# Mutational analysis of a minibinder interface

The target is the NADH:ubiquinone oxidoreductase intermediate-associated protein 30 domain-containing protein from Rhodobacterales.

Target sequence: MPKKALKLKKLLIVLSLIIIGNTQLIAENLIESGRWIYFADNVMGGISVGSSEYVIVASGKAIRLYGEVSTKNNGGFIQVRMPYSIDQLEKYKGIKIKMKGNGDEYFLHLRNRSSRLPWQYYHASFKSEPTWKEVNIPFEQFKRSSNFMKSVFDPSSIKTIGIVAYGKDHTADVMVSELEFY

Starting minibinder sequence: QGYFPNMSPEEEKFLENFEKAFDKLAKFLEKYGDKLGLSPEEIEEILEERIEEFYRKLNEIRERAKQQ

The two are predicted to dock like this:
């Protein structure tokens, strides 16, 4: 039995174990890896005014969404949104989010292939606190925005993820440092 | 609770009718748009124009309700 062939087999086994372990060790934090774009209700005639920015925090960086939300002129939101195109999300159970804010309620919006209109999304709320808080939001808690949509969210083809302040006149100020599928 | 807070029954019916018609138009353009000589960008523009028209008409319905 050649000594080189035995060493190569052992090396390939070790390399395969390392590769498998490395691909499963790190959950992707979409705040770090994603491209988050601010927009507001002016696209539909609204008058909300706000912005987004990255801020340095202990865990790396967070995205901050802040401004004045107004429901006038059929408006009522500010948001940051990222395109997303990972296939095979059906193996995940939901979204883990780590956030800090001014005590108000904010929303995650998910759009999938069947979400053709701007107001067609699945949403779930989270309440902010002045200290960092982590919550897990199962996909089953996301509710449709329109009765025309299917009532159960299908995560297999998510197209966009949004962090949104909406639905009432208020001051928005929220930071999100982690957003991951689990 | 939906994207449009405080909708009247008239506004909800208008929304439901628009969603149904828009879905049919989008599916038609996805299936036949290339045969009609439309680029993906032209299809997107057609669909966006319908959405803008919806916002205008919804605002007209809401403005009429305020004046009554």
């Amino acid at each position: 039995m050649p000594k080189k062939a035995l060493k190569l087999k052992k090396l390939l086994i070790v390399l395969s174990l390392i590769i498998i372990g490395n691909t499963q060790l790190i959950a992707e934090n979409l705040i770090e890896s994603g491209r988050w774009i601010y927009f507001a209700d002016n696209v539909m005639g609204g008058i909300s005014v706000g912005s987004s920015e990255y801020v340095i925090v202990a865990s790396g960086k967070a995205i901050r969404l802040y401004g004045e939300v107004s429901t006038k002129n059929n408006g009522g939101f500010i948001q940051v949104r990222m395109p997303y195109s990972i296939d095979q999300l059906e193996k995940y159970k939901g979204i883990k989010i780590k956030m800090k804010g001014n005590g108000d309620e904010y929303f995650l919006h998910l759009r999938n292939r069947s979400s053709r209109l701007p107001w067609q999304y699945y949403h779930a709320s989270f309440k902010s606190e002045p200290t960092w808080k982590e919550v897990n939001i199962p996909f089953e808690q996301f509710k449709r925005s329109s009765n025309f949509m299917k009532s159960v969210f299908d995560p297999s083809s998510i197209k966009t993820i949004g962090i949104v302040a909406y639905g009432k006149d208020h001051t928005a100020d929220v930071m999100v440092s982690e957003l991951e599928f689990y | 609770q939906g994207y449009f807070p405080n909708m009247s029954p008239e506004e909800e019916k208008f929304l439901e009718n628009f969603e149904k018609a828009f879905d049919k138009l989008a599916k038609f353009l996805e299936k036949y748009g290339d045969k009609l000589g439309l680029s993906p960008e032209e299809i997107e523009e057609i669909l966006e124009e319908r959405i803008e028209e919806f916002y205008r008409k919804l605002n007209e319905i809401r403005e009429r309700a305020k004046q009554q």

All structures are computed models, and the binding outcomes drawn from them are predictions rather than measurements.

## Trial 1

The mutations are p.Tyr3Phe + p.Glu19Ile + p.Lys20Arg + p.Glu30Val. Binder Tyr3, in the N-terminal loop, rests against target Met44, Phe77, Trp119 and Tyr121. In binder helix 1, Glu19 hydrogen-bonds to target Trp119, Gln120 and Ser146, Glu19 and Lys20 touch target Phe148, and Glu30 forms a salt bridge with target Arg116.

Predicted affinity declines steeply from that of the starting design, which remains the incumbent. The variant cannot be placed reliably. Removing two interacting carboxylates is a plausible cause, although no mutation is isolated.

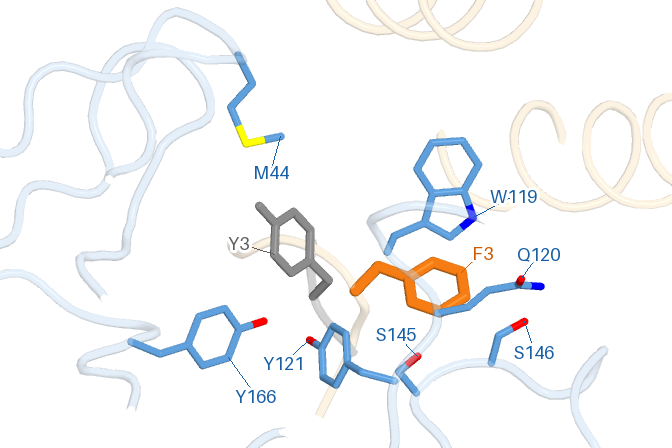
The p.Tyr3Phe site, with the old side chain gray, the new one orange, and target residues including Met44, Trp119 and Tyr121 blue. Dashes in these pictures mark polar contacts in a single prediction; the discussion ignores those that don't recur across predictions.

## Trial 2

The mutation p.Phe54Trp enlarges a helix 2 ring that lies against target Trp119. Computed against the incumbent, the outcome is negative for binding. The indole meets the same residue, so the contacts do not explain the loss.

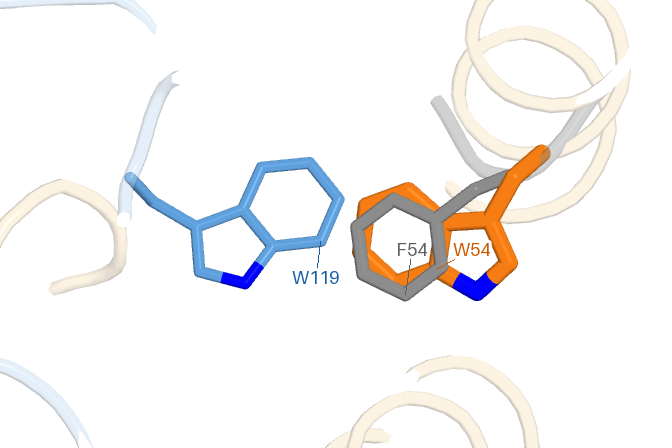
The p.Phe54Trp site beside target Trp119.

## Trial 3

In helix 1, p.Phe18Glu replaces a ring that contacts target Leu117 and Trp119. The predicted consequence for complex formation is a loss. No dependable binding mode emerges, probably because a carboxylate is costly to bury against these largely nonpolar side chains.

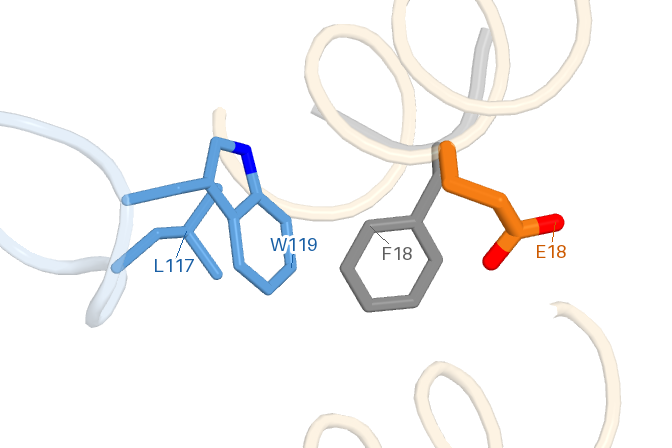
The p.Phe18Glu site with target Leu117 and Trp119.

## Trial 4

The mutation p.Glu19Thr shortens the helix 1 residue that hydrogen-bonds to target Trp119, Gln120 and Ser146. For binding, it is predicted to be harmful.

Binder Thr19 touches target Leu117 and Phe148, and binder Glu16 now reaches that phenylalanine too, but only the hydrogen bond to target Trp119 survives. Threonine appears too short to span the polar site, and the extra packing does not seem to compensate.

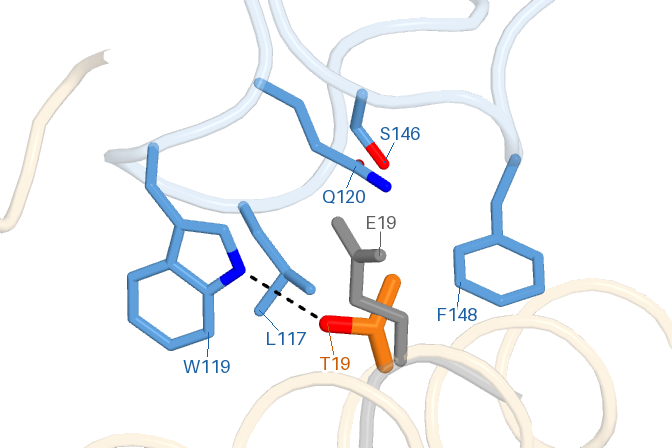
The p.Glu19Thr site among target Leu117, Trp119, Gln120, Ser146 and Phe148.

## Trial 5

The loop mutation p.Tyr3Leu removes the ring touching target Met44, Phe77, Trp119 and Tyr121. Swapped into the incumbent, it does not appreciably alter predicted binding and is not kept.

Leucine still packs against the first three and makes a backbone hydrogen bond to target Tyr121, suggesting that aliphatic bulk can substitute for a ring here.

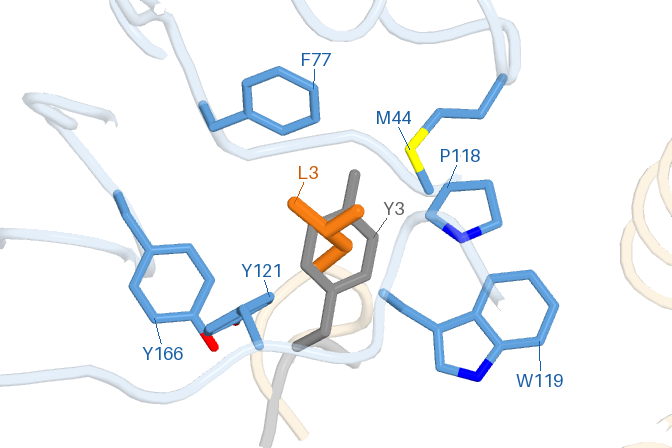
The p.Tyr3Leu site with target Met44, Phe77, Trp119 and Tyr121.

## Trial 6

The pair p.Phe4Gly + p.Phe18Gly removes two rings from beside target Trp119. Binder Phe4, in the loop, also touches target Met44, while binder Phe18 touches target Leu117.

Predicted affinity falls far below the incumbent's, and the binder's placement becomes uncertain. Lost hydrophobic cover is the likely reason, and glycine may also destabilize helix 1.

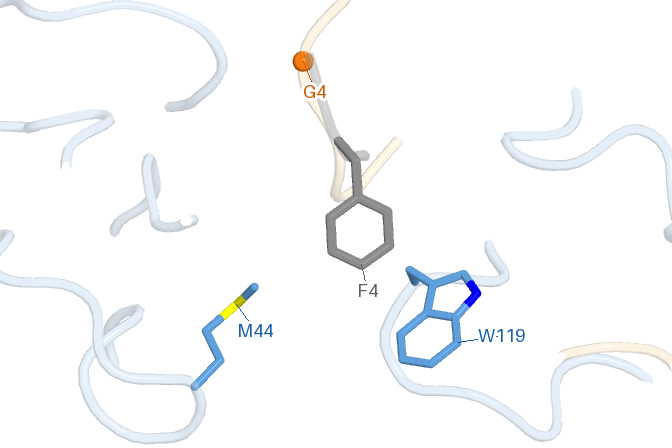
The p.Phe4Gly site with target Met44 and Trp119, the variant superimposed on the earlier design's pose.

## Trial 7

This trial combines p.Phe18Gln + p.Ala26Leu + p.Glu30Asp + p.Ile51Met. In binder helix 1, Phe18 contacts target Leu117 and Trp119, while Ala26 touches target Arg116 and Glu30 pairs with its charge. Binder Ile51, in helix 2, meets target Leu117 and Pro118.

The computed outcome is strongly negative for binding, with no trustworthy arrangement of the complex. A polar residue at binder position 18 may contribute, as in trial 3, but the four effects cannot be separated.

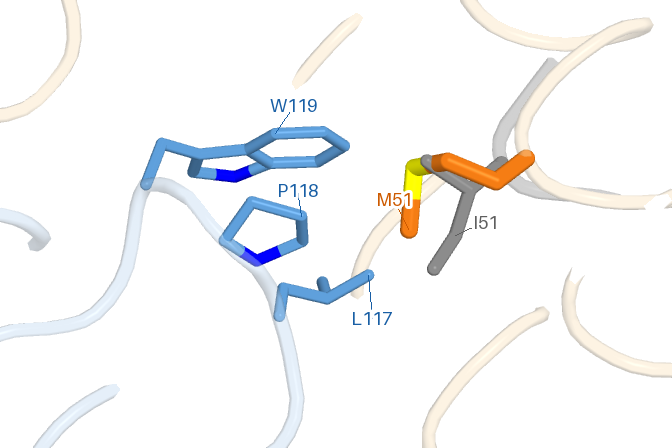
The p.Ile51Met site with target Leu117, Pro118 and Trp119, the variant overlaid on the earlier design's pose.

## Trial 8

The mutations are p.Gln1Leu + p.Glu19Asn + p.Tyr55Met + p.Asn59Glu. Binder Gln1, in the loop, grazes target His123, and binder Glu19 bonds to target Trp119, Gln120 and Ser146. In binder helix 2, Tyr55 lies against target Trp119 and Asn59 brushes target Asn74. The modelled consequence for complex formation is a loss.

Binder Leu1 and Glu59 find no lasting partner, Met55 adds target Met44, and Ile51 gains target Trp119. Binder Asn19 loses the bonds to target Gln120 and Ser146, as threonine does, which may account for the decline.

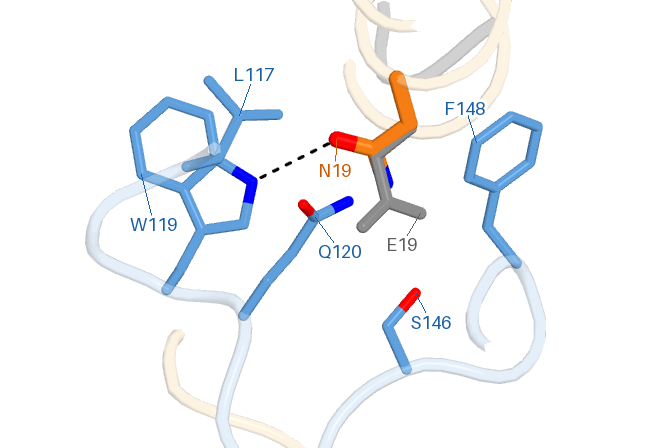
The p.Glu19Asn site among target Leu117, Trp119, Gln120, Ser146 and Phe148.

## Trial 9

Here p.Asn59Glu alone changes the helix 2 residue that brushes target Asn74. For predicted binding it is essentially inconsequential, and the incumbent stays. Glutamate makes no persistent contact, so the decline in trial 8 probably arises from the other mutations.

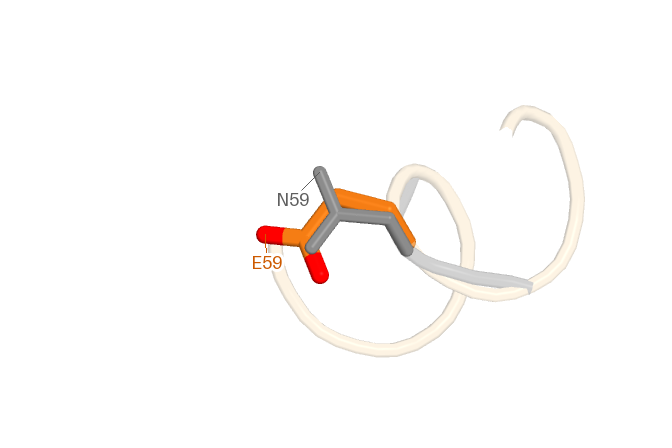
The p.Asn59Glu site, with the old binder overlaid on the new pose and no target residue near enough to draw.

## Trial 10

The mutation p.Tyr3Trp enlarges the loop ring beside target Met44, Phe77, Trp119 and Tyr121. Placed in the incumbent, it leaves expected binding about the same and is not adopted. Tryptophan keeps those partners and adds target Pro118, so this site seems to accept varied hydrophobic shapes without rewarding size.

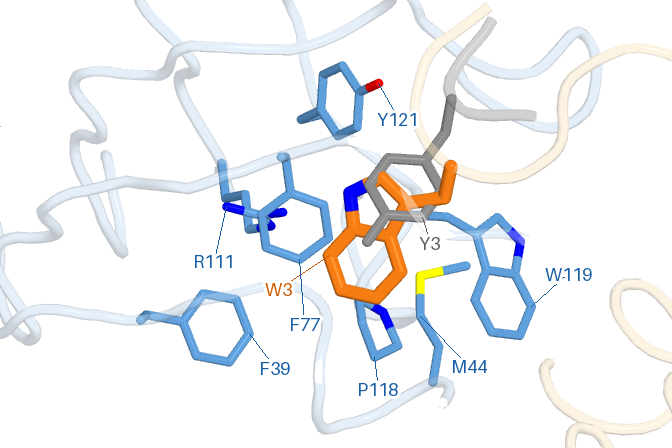
The p.Tyr3Trp site with target Met44, Phe77, Pro118, Trp119 and Tyr121.

## Trial 11

In helix 1, p.Phe22Tyr adds a hydroxyl to a ring resting on target Leu117. Predicted affinity improves, and the variant becomes the incumbent.

Tyrosine keeps the same partner, so the contacts leave the gain unexplained. Its hydroxyl may suit the polar surroundings of nearby target Arg116.

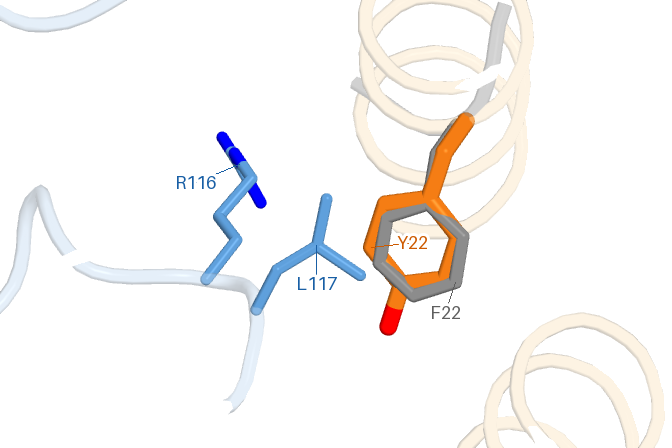
The p.Phe22Tyr site beside target Arg116 and Leu117.

## Trial 12

This trial introduces p.Phe18Trp + p.Ile51Met + p.Phe54Trp + p.Glu63Lys. Binder Phe18 and Phe54 meet target Trp119 from different helices, binder Ile51 touches target Leu117 and Pro118, and binder Glu63 has no regular partner.

Computed against the incumbent, the outcome is sharply negative for binding. No reliable pose results, possibly because two larger rings and a reshaped position 51 crowd the surface that receives target Leu117 and Trp119.

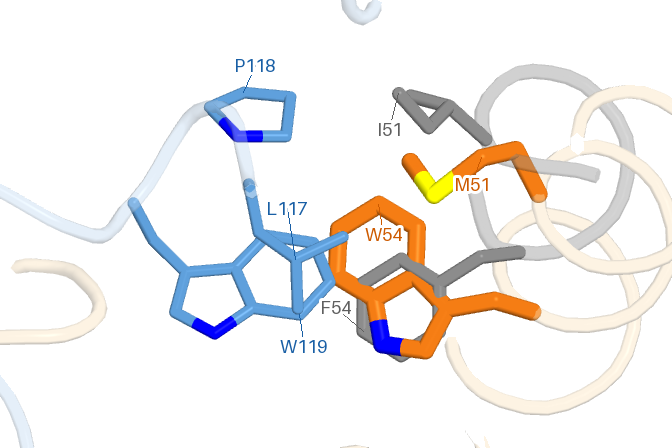
The p.Ile51Met + p.Phe54Trp sites with target Leu117, Pro118 and Trp119.

## Trial 13

The loop mutation p.Pro5His replaces a residue that touches target Thr71 in the incumbent. The expected consequence for complex formation is a loss. Histidine contacts target Gly167 instead. Proline's rigidity may help position the neighbouring binder rings, Tyr3 and Phe4.

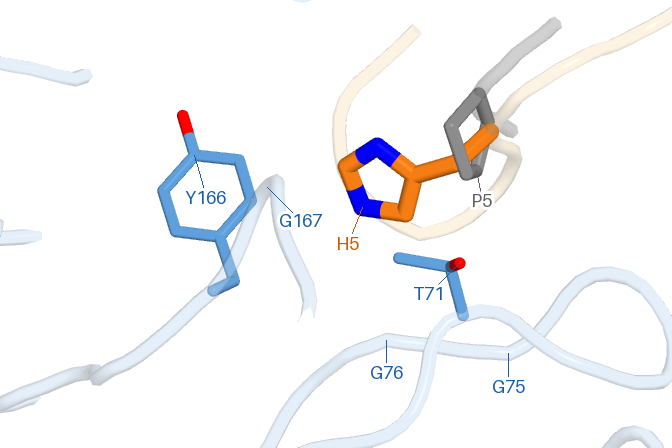
The p.Pro5His site with target Thr71, Gly75, Gly76, Tyr166 and Gly167.

## Trial 14

Both mutations in p.Glu48Gln + p.Tyr55Ile lie in helix 2. Binder Glu48 has no consistent target contact, while binder Tyr55 touches target Met44 and Trp119 in the incumbent. For binding, the pair is predicted to be beneficial, and both are carried forward.

Binder Gln48 grazes target Val43, and binder Ile55 retains only target Met44. Elsewhere, binder Tyr3 gains packing against target Tyr166 and a hydrogen bond to the backbone of target Asn74. Binder Asn59 also bonds to that asparagine, while binder Arg62 stops packing against it. A smaller residue 55 may let the binder settle differently, although removing the charge at position 48 could also matter.

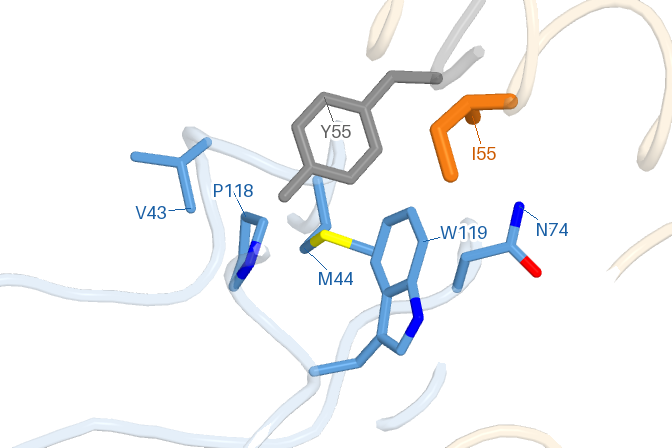
The p.Tyr55Ile site with target Val43, Met44, Asn74, Pro118 and Trp119.

## Trial 15

The mutations are p.Glu16Tyr + p.Phe54Trp + p.Ile55Leu + p.Asn59Gln. Binder Glu16, in helix 1, has no stable partner. In binder helix 2, Phe54 touches target Trp119, Ile55 touches target Met44, and Asn59 bonds to target Asn74. Swapped into the incumbent, the set boosts predicted binding and is retained.

Binder Tyr16 now lies against target Asn147 and Phe148. Binder Trp54 and Leu55 keep their predecessors' partners, while Gln59 loses the hydrogen bond. The new aromatic packing may help, but it is not tested alone. Because p.Phe54Trp is unfavorable in trial 2, its cost here may be either outweighed or relieved by the smaller residue 55.

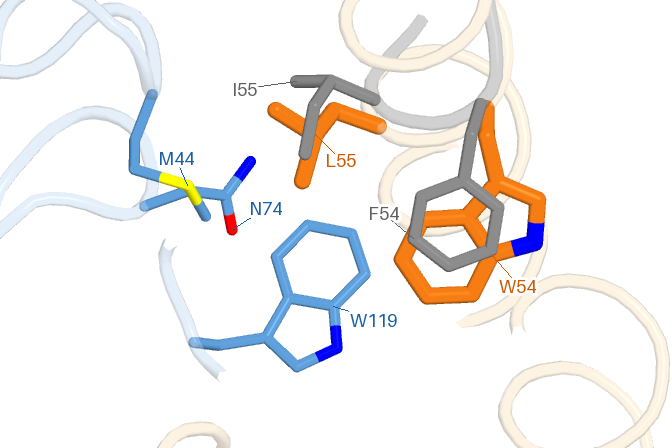
The p.Ile55Leu + p.Phe54Trp sites with target Met44, Asn74 and Trp119.

## The resulting design and the target's preferences

The best design carries p.Glu16Tyr + p.Phe22Tyr + p.Glu48Gln + p.Phe54Trp + p.Tyr55Leu + p.Asn59Gln. It is predicted to bind far better than the starting design, and its interface is modelled with confidence.

Final sequence: QGYFPNMSPEEEKFLYNFEKAYDKLAKFLEKYGDKLGLSPEEIEEILQERIEEWLRKLQEIRERAKQQ

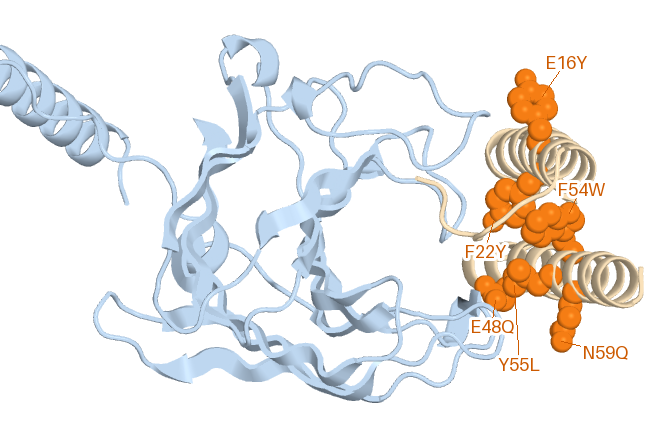
The whole final complex, with the target pale blue, the binder pale orange and side chains that differ from the start as orange spheres.

The predictions favor a hydrophobic enclosure for target Leu117, Pro118 and Trp119, built from binder Phe4, Leu15, Phe18, Tyr22, Ile51 and an aromatic residue 54. Tyrosine is preferred to phenylalanine at binder position 22, whereas position 3 accepts tyrosine, leucine or tryptophan, at least in the starting design.

Polar contacts border this core. Binder position 19 is best served by glutamate, which reaches target Trp119, Gln120 and Ser146 together. Binder Asp23 and Glu30 pair with target Arg116, though neither is tested alone. Tyrosine at binder position 16, beside target Phe148, and a branched aliphatic residue at 55, against target Met44, are supported only within combinations.

The predictions argue against charge, polarity or lost bulk at binder position 18, shorter residues at 19, histidine in place of Pro5, and tryptophan at 54 while tyrosine occupies 55.